# Shaping an antibody against a thiamin transporter protein

How can an antibody grip a surface where acidic and basic side chains lie among nonpolar patches and exposed backbone? Each polar group it buries gives up water and needs a new partner. Here that surface belongs to a thiamin transporter membrane protein from Gammaproteobacteria, possibly a single domain of it. All structures and effects on binding below come from computation, not experiment.

Target sequence: MKLYRALCLVAALLGSAVWTQTAQAAEDPALDSATASAVVEQTVNLNQATSAELQLLKGVGPKTAEAIIAWREQEGPFQDVEQLLAIKGIGEKTLQAIRDRLTL

Starting antibody Fv: VH: EVQLVQSGAEVKKPGSSVKVSCKASGGILDNLVFSWVRQAPGQGLEWMGAIDATRGTANYAQKFQGRVTITADESTSTAYMELSSLRSEDTAVYYCARLNLEDQYLDYWGQGTLVTVSS VL: NFMLTQPHSVSESPGKTVTISCTRSSGSIDLSSVQWYQQRPGSAPTTVIYEDNKRPSGVPDRFSGSIDSSSNSASLTISGLKTEDEADYYCQSLTSGPYGSVFGGGTKLTVL

Here is the predicted structure of the unmutated complex.
């Protein structure tokens, strides 16, 4: 009698823990919004972004961010993201990693 | 090893057109951006234009805008440069070269195609 | 666009060092990479320097590149000159147009 009740309690506790974890993962709109926000990459406008905003891009450090700003001041606004390939420190791999986050 | 092989020399009359081909063979390139550069006898290198064969977009030097058409066939790794309304000053060796997008330089060059424009 | 200006010719004796300049007419030379190409008579150009100071595999370390921001110029330096170094040399940078290039006028190096 007591052994059976102990097994039922363990199953109930495991079921409650699984339910709580499943409910949070599946039923939490704030977590789904935070996950969606993390997946919706913060876009960066090449023509308006500050050095700090540019540095949010993977592979773009302080030197590269300042080079982008200096380039657009020298050459005028970007009209095509492929123009980044003319700037020191930005190769094809960096451009491919950030392309979908860029706006003009 | 990758090689860029260009079509053979051509002799053309003034007012005609020429189309030069450039095929990348002997390996796989990580990008297919082909530049066209010409060199008149005793002169320097002059950039004419380029094409990204994957995106299908071309960009031309202002001097050649309206006379040059650059096309590509990605499936054969081949670029084409067509120059119209030929004049004697268009006599030159025409090179194709691959722009390495990662390292930002022309890393492979074709052997050159001599185009002679004479009457 | 901008221009890249090179001396028309330079000469030096075998074993010595030569420097070829490349001056940018407008905009900063620091923002875009400078390349150097060697062209021997009757041959296509080959790269000796890319990204200002890097050598492709097979280019001897006696070839070096540098940037002088104050003069808005790049330099190719060839030490221990050999007769085989006699060639035309071109600097190049990418332009603001996608995939665009500007070449310098070229420098004939004579080794005597």
């Amino acid at each position: 009698m007591k052994l059976y009740r102990a097994l039922c309690l363990v199953a109930a506790l495991l079921g409650s823990a699984v339910w709580t974890q499943t409910a949070q993962a599946a039923e939490d709109p704030a977590l789904d919004s935070a996950t969606a926000s993390a997946v919706v990459e913060q876009t960066v406008n090449l023509n308006q972004a500050t050095s700090a905003e540019l540095q949010l891009l993977k592979g773009v450090g302080p030197k590269t961010a300042e080079a982008i700003i200096a380039w657009r001041e020298q050459e005028g606004p970007f009209q095509d993201v492929e123009q980044l390939l003319a700037i020191k420190g930005i190769g094809e791999k960096t451009l491919q990693a950030i392309r979908d986050r860029l706006t003009l | 090893e990758v090689q860029l092989v260009q079509s053979g020399a051509e002799v053309k009359k003034p007012g005609s057109s020429v189309k030069v081909s450039c095929k990348a063979s002997g390996g796989i390139l990580d990008n297919l951006v082909f530049s066209w550069v010409r060199q008149a006898p005793g002169q320097g290198l002059e950039w004419m234009g380029a094409i990204d064969a994957t995106r299908g977009t071309a960009n031309y030097a202002q001097k050649f805008q309206g006379r040059v058409t650059i096309t590509a066939d990605e499936s054969t790794s081949t670029a084409y440069m067509e120059l119209s309304s030929l004049r004697s000053e268009d006599t030159a060796v025409y090179y194709c070269a691959r722009l390495n997008l990662e390292d930002q330089y022309l890393d492979y060059w074709g052997q050159g195609t001599l185009v002679t424009v004479s009457s | 666009n901008f221009m890249l200006t090179q001396p028309h010719s330079v000469s030096e004796s075998p074993g010595k060092t030569v420097t070829i300049s490349c001056t940018r007419s407008s905009g900063s030379i620091d923002l875009s990479s400078v390349q150097w190409y060697q062209q021997r008579p009757g041959s296509a150009p080959t790269t000796v320097i890319y990204e200002d100071n890097k050598r492709p595999s097979g280019v001897p370390d006696r070839f070096s590149g540098s940037i002088d921001s104050s003069s808005n110029s790049a330099s190719l330096t060839i030490s221990g000159l050999k007769t085989e170094d006699e060639a035309d040399y071109y600097c190049q940078s990418l332009t603001s147009g996608p995939y665009g290039s500007v070449f310098g006028g070229g420098t004939k190096l004579t080794v005597l």

Numbering runs sequentially along each chain. Antibody residues are marked heavy or light, and all others are the target's. Each trial is compared with the parent sequence, the best design so far, and its swaps carry forward only where stated.

## The light-chain loops and heavy CDR3

What does light p.Asp30Arg/p.Leu31His do, given that both original backbones hydrogen-bond to Lys88 and the leucine rests against Ala67, Ala70 and Trp71?

It is expected to reduce affinity. The arginine gains a salt bridge to Glu66, but the histidine packs only against Ala67, and nearby bonds to Gln74 and Glu75 disappear. The added charge pair may not repay those losses.

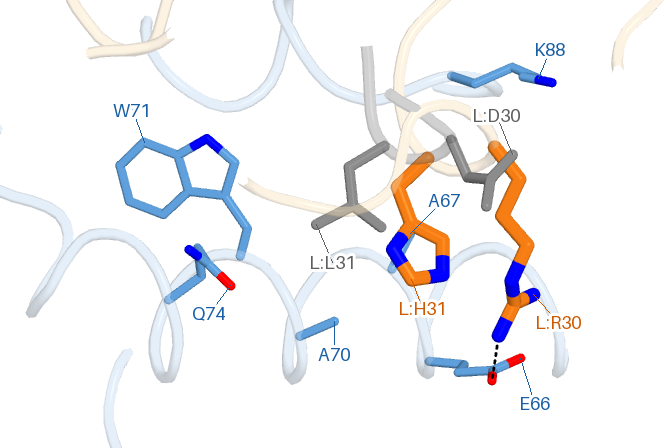
Light p.Asp30Arg/p.Leu31His near Glu66, Ala67, Trp71 and Lys88, with old side chains gray, new ones orange and target residues blue. The close-ups each come from a single predicted structure, whose polar contacts are dashed; the discussion ignores those that don't recur across predictions.

How does light p.Ser28Gln/p.Asp52Tyr fare, where the serine's backbone bonds to Gln74 and the aspartate pairs with Lys88?

Predicted binding is about unchanged. The Gln74 bond survives, and the tyrosine lies against Lys88, perhaps making up for the lost salt bridge.

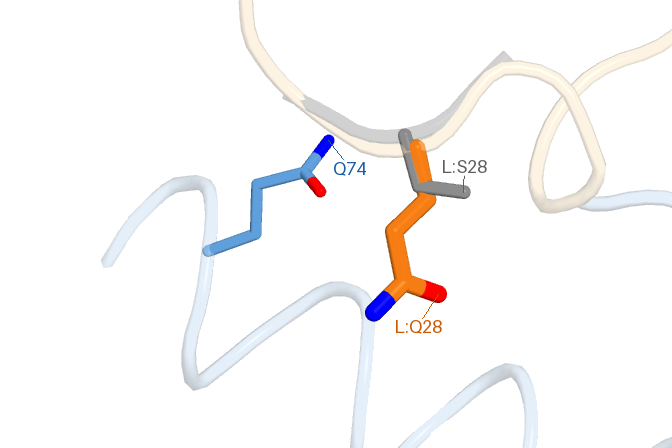
Light p.Ser28Gln beside Gln74.

Heavy Gln104 bonds to the backbone of Leu85, Ile87 and Ile90, and light Tyr99 bonds to Glu82. What follows from heavy p.Gln104Asn with light p.Tyr99Trp?

The modelled interface deteriorates. The shorter asparagine reaches only Leu85, while tryptophan touches Glu82 without a hydrogen bond. Either loss could be responsible.

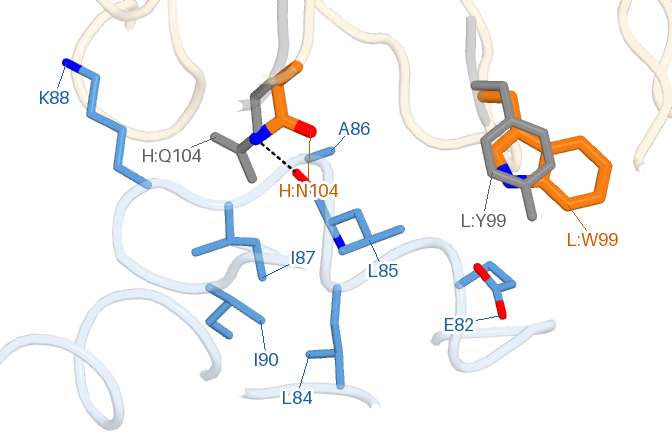
Heavy p.Gln104Asn and light p.Tyr99Trp with Glu82, Leu85, Ile87 and Ile90.

What about light p.Ser28Asp/p.Ile29Thr/p.Ser96Ile? The original residues respectively bond to Gln74, graze Lys88, and sit against Trp71 and Glu75.

This trial scores far below the parent sequence. The antibody cannot be placed reliably, so no contacts explain the drop.

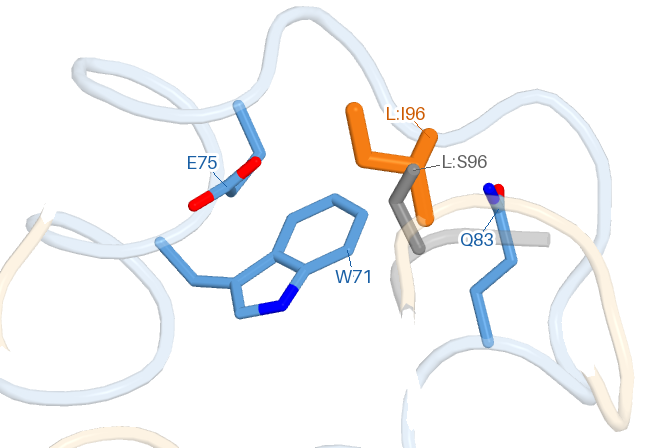
Light p.Ser96Ile with Trp71, Glu75 and Gln83.

Does light p.Asp30Glu matter, at a residue that holds Lys88 through its backbone?

It is expected to enhance affinity and joins the parent sequence. The same bond persists, leaving the gain unexplained, though a longer acid might sit more favorably near the lysine's charge.

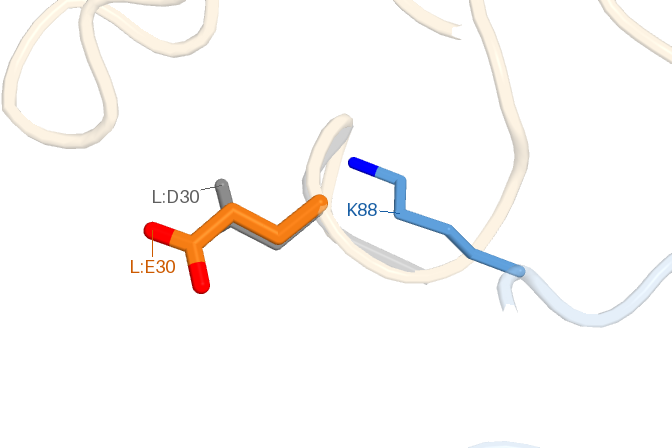
Light p.Asp30Glu beside Lys88.

What does light p.Ser96Val do alone, where serine meets Trp71 and Glu75 and its backbone bonds to Gln83?

The variant is a much poorer predicted binder, despite keeping those contacts. Valine, like the earlier isoleucine, branches next to the backbone, which may strain this loop.

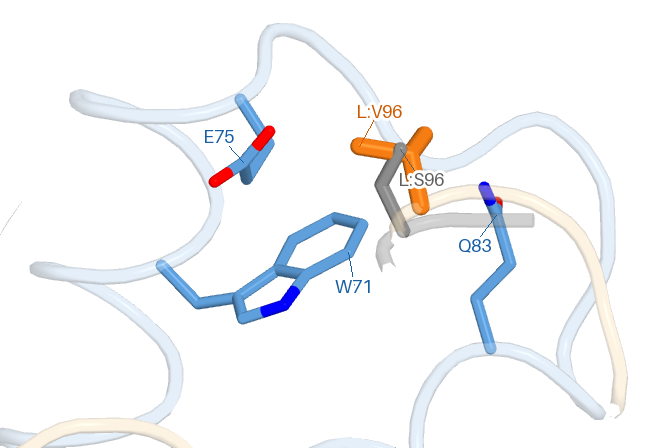
Light p.Ser96Val among Trp71, Glu75 and Gln83.

Light Asn53 has no lasting contact with the target. What comes of light p.Asn53Ser?

It scores about level with the parent sequence, probably because serine finds no partner either.

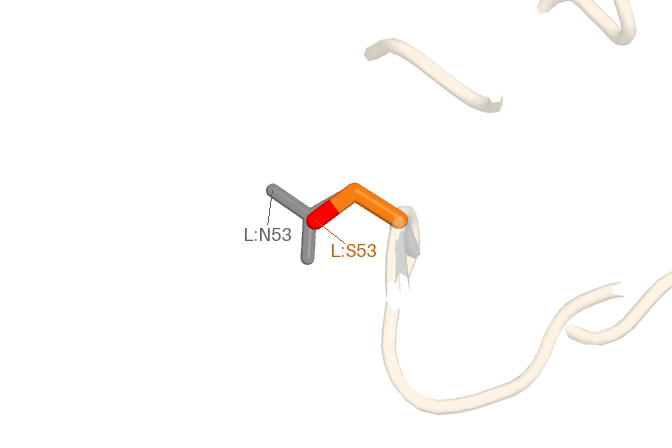
Light p.Asn53Ser, with the old antibody overlaid on the new pose and no target residue near enough to draw.

## Around target residues Asp80 to Lys88

Light Ser32 bonds to the backbone of Ala86, while light Gly27 and light Ser33 brush Gln74 and Lys88 respectively. How does light p.Gly27Thr/p.Ser32Ile/p.Ser33Asp perform?

It underperforms badly in silico. Threonine meets Gln74, and both isoleucine and aspartate engage Lys88. However, the Ala86 bond goes, light Glu30 releases Lys88, and light Leu31 leaves Trp71, suggesting a displaced loop.

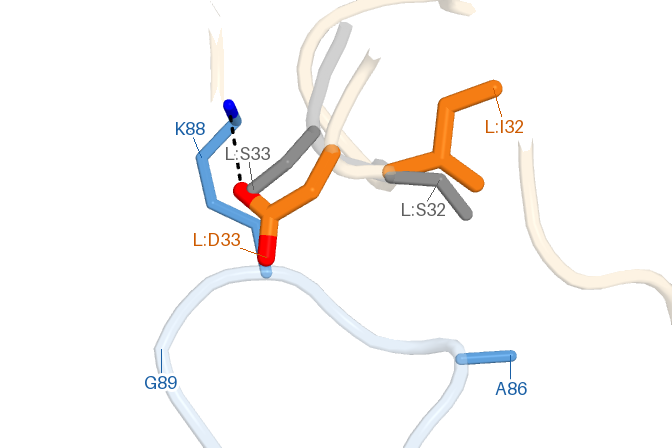
Light p.Ser32Ile/p.Ser33Asp with Ala86, Lys88 and Gly89.

What if heavy p.Arg55Gln accompanies light p.Ser32Ile/p.Leu94Lys? The arginine pairs with Glu82, and both light residues contact Ala86.

The modelled interface deteriorates sharply, with no dependable pose. Removing a salt bridge, crowding Ala86 or burying a charge could each contribute.

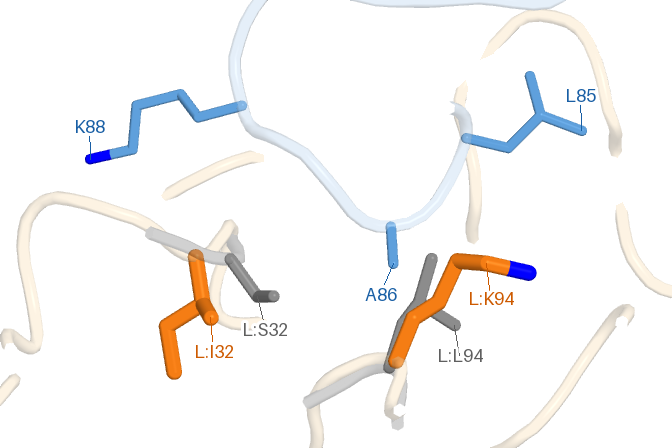
Light p.Ser32Ile/p.Leu94Lys near Leu85, Ala86 and Lys88.

What is the effect of light p.Ser28Thr/p.Pro98Thr/p.Tyr99Thr, where serine bonds to Gln74, proline leans on Asp80 and Gln83, and tyrosine holds Glu82?

Predicted affinity falls steeply. No trustworthy placement emerges, so blaming the loss of the proline and tyrosine rings remains a guess.

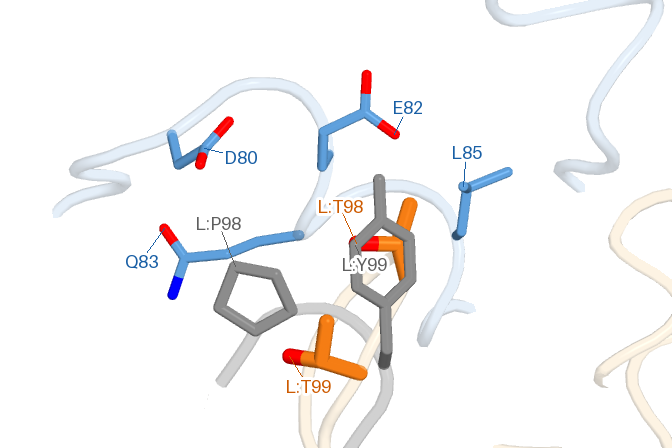
Light p.Pro98Thr/p.Tyr99Thr superimposed on the earlier pose, near Asp80, Glu82, Gln83 and Leu85.

Heavy Glu102 lies against Gly91 and Lys93 and bonds to the backbone of Glu92 and Lys93, while heavy Gln104 now bonds to Leu85 and Ile90. What does heavy p.Glu102Asp/p.Gln104Lys change?

Expected affinity hardly moves. Aspartate retains only the Lys93 bond, whereas lysine bonds to the backbone of Leu85, Ile87 and Ile90 and adds packing. Gains and losses may cancel.

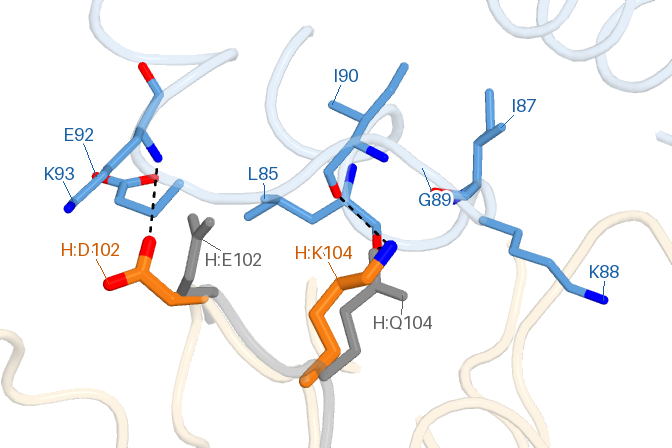
Heavy p.Glu102Asp/p.Gln104Lys with Leu85, Ile87, Ile90, Glu92 and Lys93.

How does light p.Gly97Ile/p.Pro98Lys compare, with glycine skimming Gln83 and proline resting on Asp80 and Gln83?

It outperforms the parent sequence in silico, and both swaps carry forward. Lysine lies along Asp80 and Glu82 and forms a salt bridge with Asp80, while isoleucine has no consistent partner. Charge matching is a plausible reason, though neither swap is tested alone.

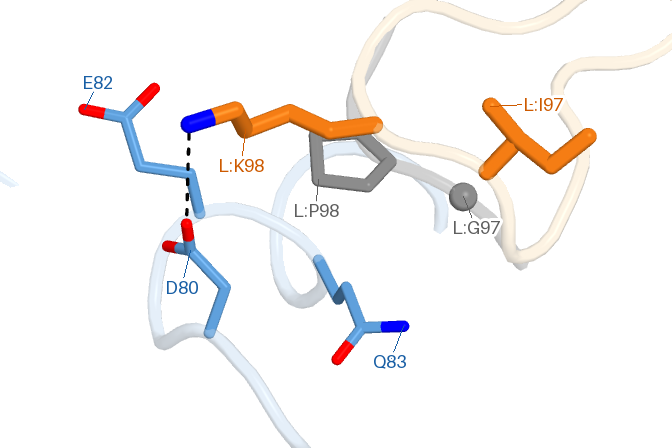
Light p.Gly97Ile/p.Pro98Lys beside Asp80, Glu82 and Gln83.

And light p.Ile29Leu, at a residue that only grazes Lys88?

The modelled interface is about as good as before. Leucine makes no stable contact, consistent with a peripheral position.

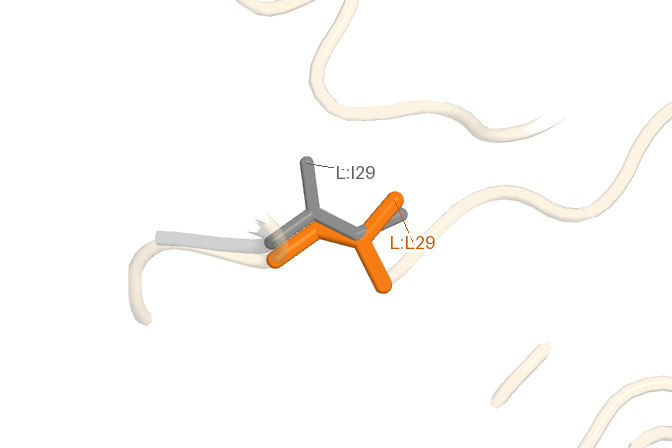
Light p.Ile29Leu, with the old antibody superimposed on the new pose and no target residue within drawing range.

## The Glu92 and Trp71 sides of the site

What happens when heavy p.Glu102Asp joins light p.Ser32Pro, replacing the glutamate that holds the Glu92 and Lys93 backbone and the serine that holds Ala86?

The pair is expected to reduce affinity greatly. Aspartate keeps its backbone partners, but proline, which cannot donate a hydrogen bond, loses the Ala86 bond. Proline is the likelier cause, although this trial does not isolate it.

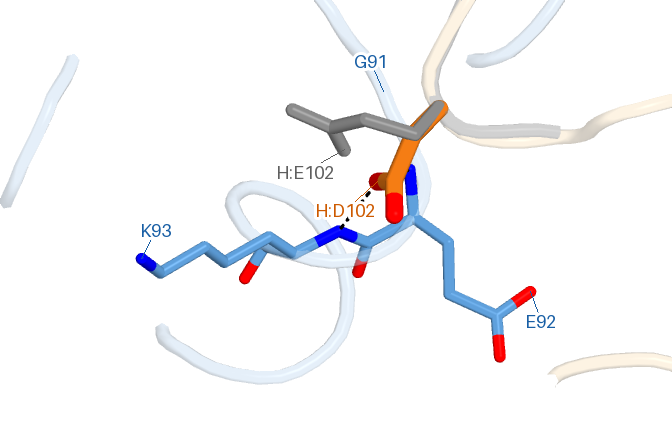
Heavy p.Glu102Asp with Gly91, Glu92 and Lys93.

What results from heavy p.Asp52Asn/p.Leu101Arg with light p.Ser96Arg? The aspartate now lacks a regular contact, the leucine touches Leu85 and Glu92, and the serine meets Trp71, Glu75 and Gln83.

This is a better predicted binder and becomes the parent sequence. Heavy Arg101 keeps the leucine's contacts and adds salt bridges to Glu82 and Glu92, despite nearby Arg99. Light Arg96 adds a bond to the Glu75 backbone, while heavy Asn52 just reaches Glu82. A more positive surface probably suits these acids, but the credit cannot be divided.

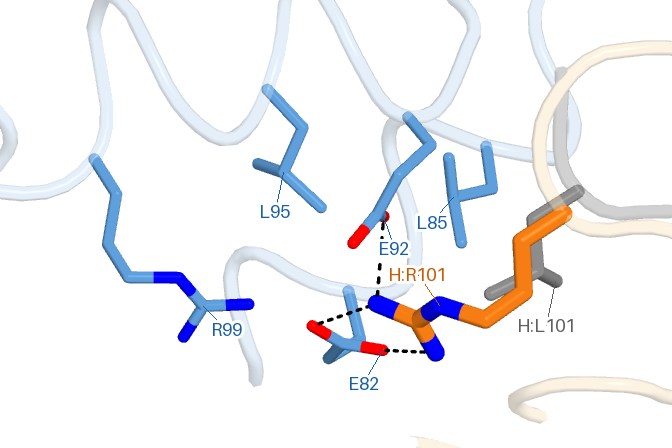
Heavy p.Leu101Arg among Glu82, Leu85, Glu92, Leu95 and Arg99.

How do heavy p.Asn31Asp and light p.Ser32Arg fare, where asparagine brushes Glu92 and Gln96 and serine bonds to Ala86?

Together they score below the parent sequence. Arginine reaches Trp71 and pairs with Glu75 but gives up the Ala86 bond, and aspartate brings negative charge near Glu92. Either cost may outweigh the new salt bridge.

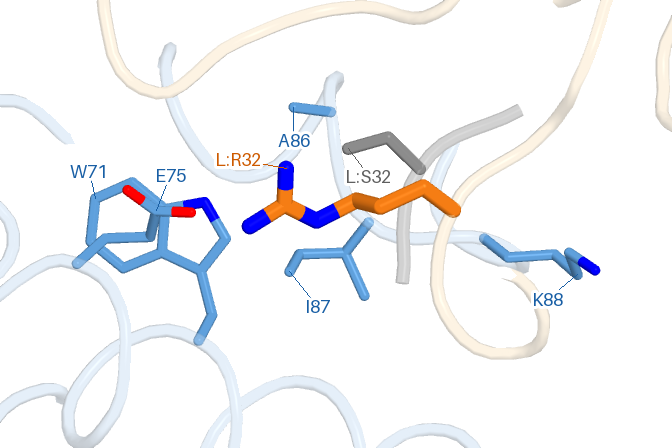
Light p.Ser32Arg with Trp71, Glu75, Ala86 and Lys88.

## The whole interface

The best design combines heavy p.Asp52Asn/p.Leu101Arg with light p.Asp30Glu/p.Ser96Arg/p.Gly97Ile/p.Pro98Lys. It is a far better predicted binder than the start, and its interface is modelled with confidence.

Final sequence: VH: EVQLVQSGAEVKKPGSSVKVSCKASGGILDNLVFSWVRQAPGQGLEWMGAINATRGTANYAQKFQGRVTITADESTSTAYMELSSLRSEDTAVYYCARLNREDQYLDYWGQGTLVTVSS VL: NFMLTQPHSVSESPGKTVTISCTRSSGSIELSSVQWYQQRPGSAPTTVIYEDNKRPSGVPDRFSGSIDSSSNSASLTISGLKTEDEADYYCQSLTRIKYGSVFGGGTKLTVL

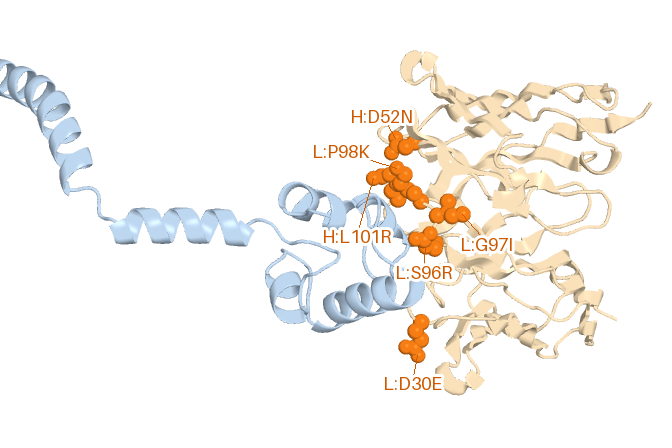
The final complex, with the target pale blue, the antibody pale orange and side chains that differ from the start as orange spheres.

What does this target want from a binder?

The predictions favor long, positive side chains facing its acids: heavy Arg101 at Glu82 and Glu92, light Lys98 at Asp80, and light Arg96 at Glu75, though each arrives with other swaps. Near Lys88, they prefer glutamate to aspartate at light position 30.

They also favor keeping polar partners for the target's backbone, namely light Ser32, heavy Glu102 and a long donor such as heavy Gln104. Nonpolar light Leu31 and light Leu94 cover Trp71 and Ala86, and light Tyr99 hydrogen-bonds to Glu82.

The models argue against branching next to the backbone at light position 96, and against replacing light Ser32, since every combination that does so scores lower. A new salt bridge appears most useful when the existing packing and backbone bonds survive around it.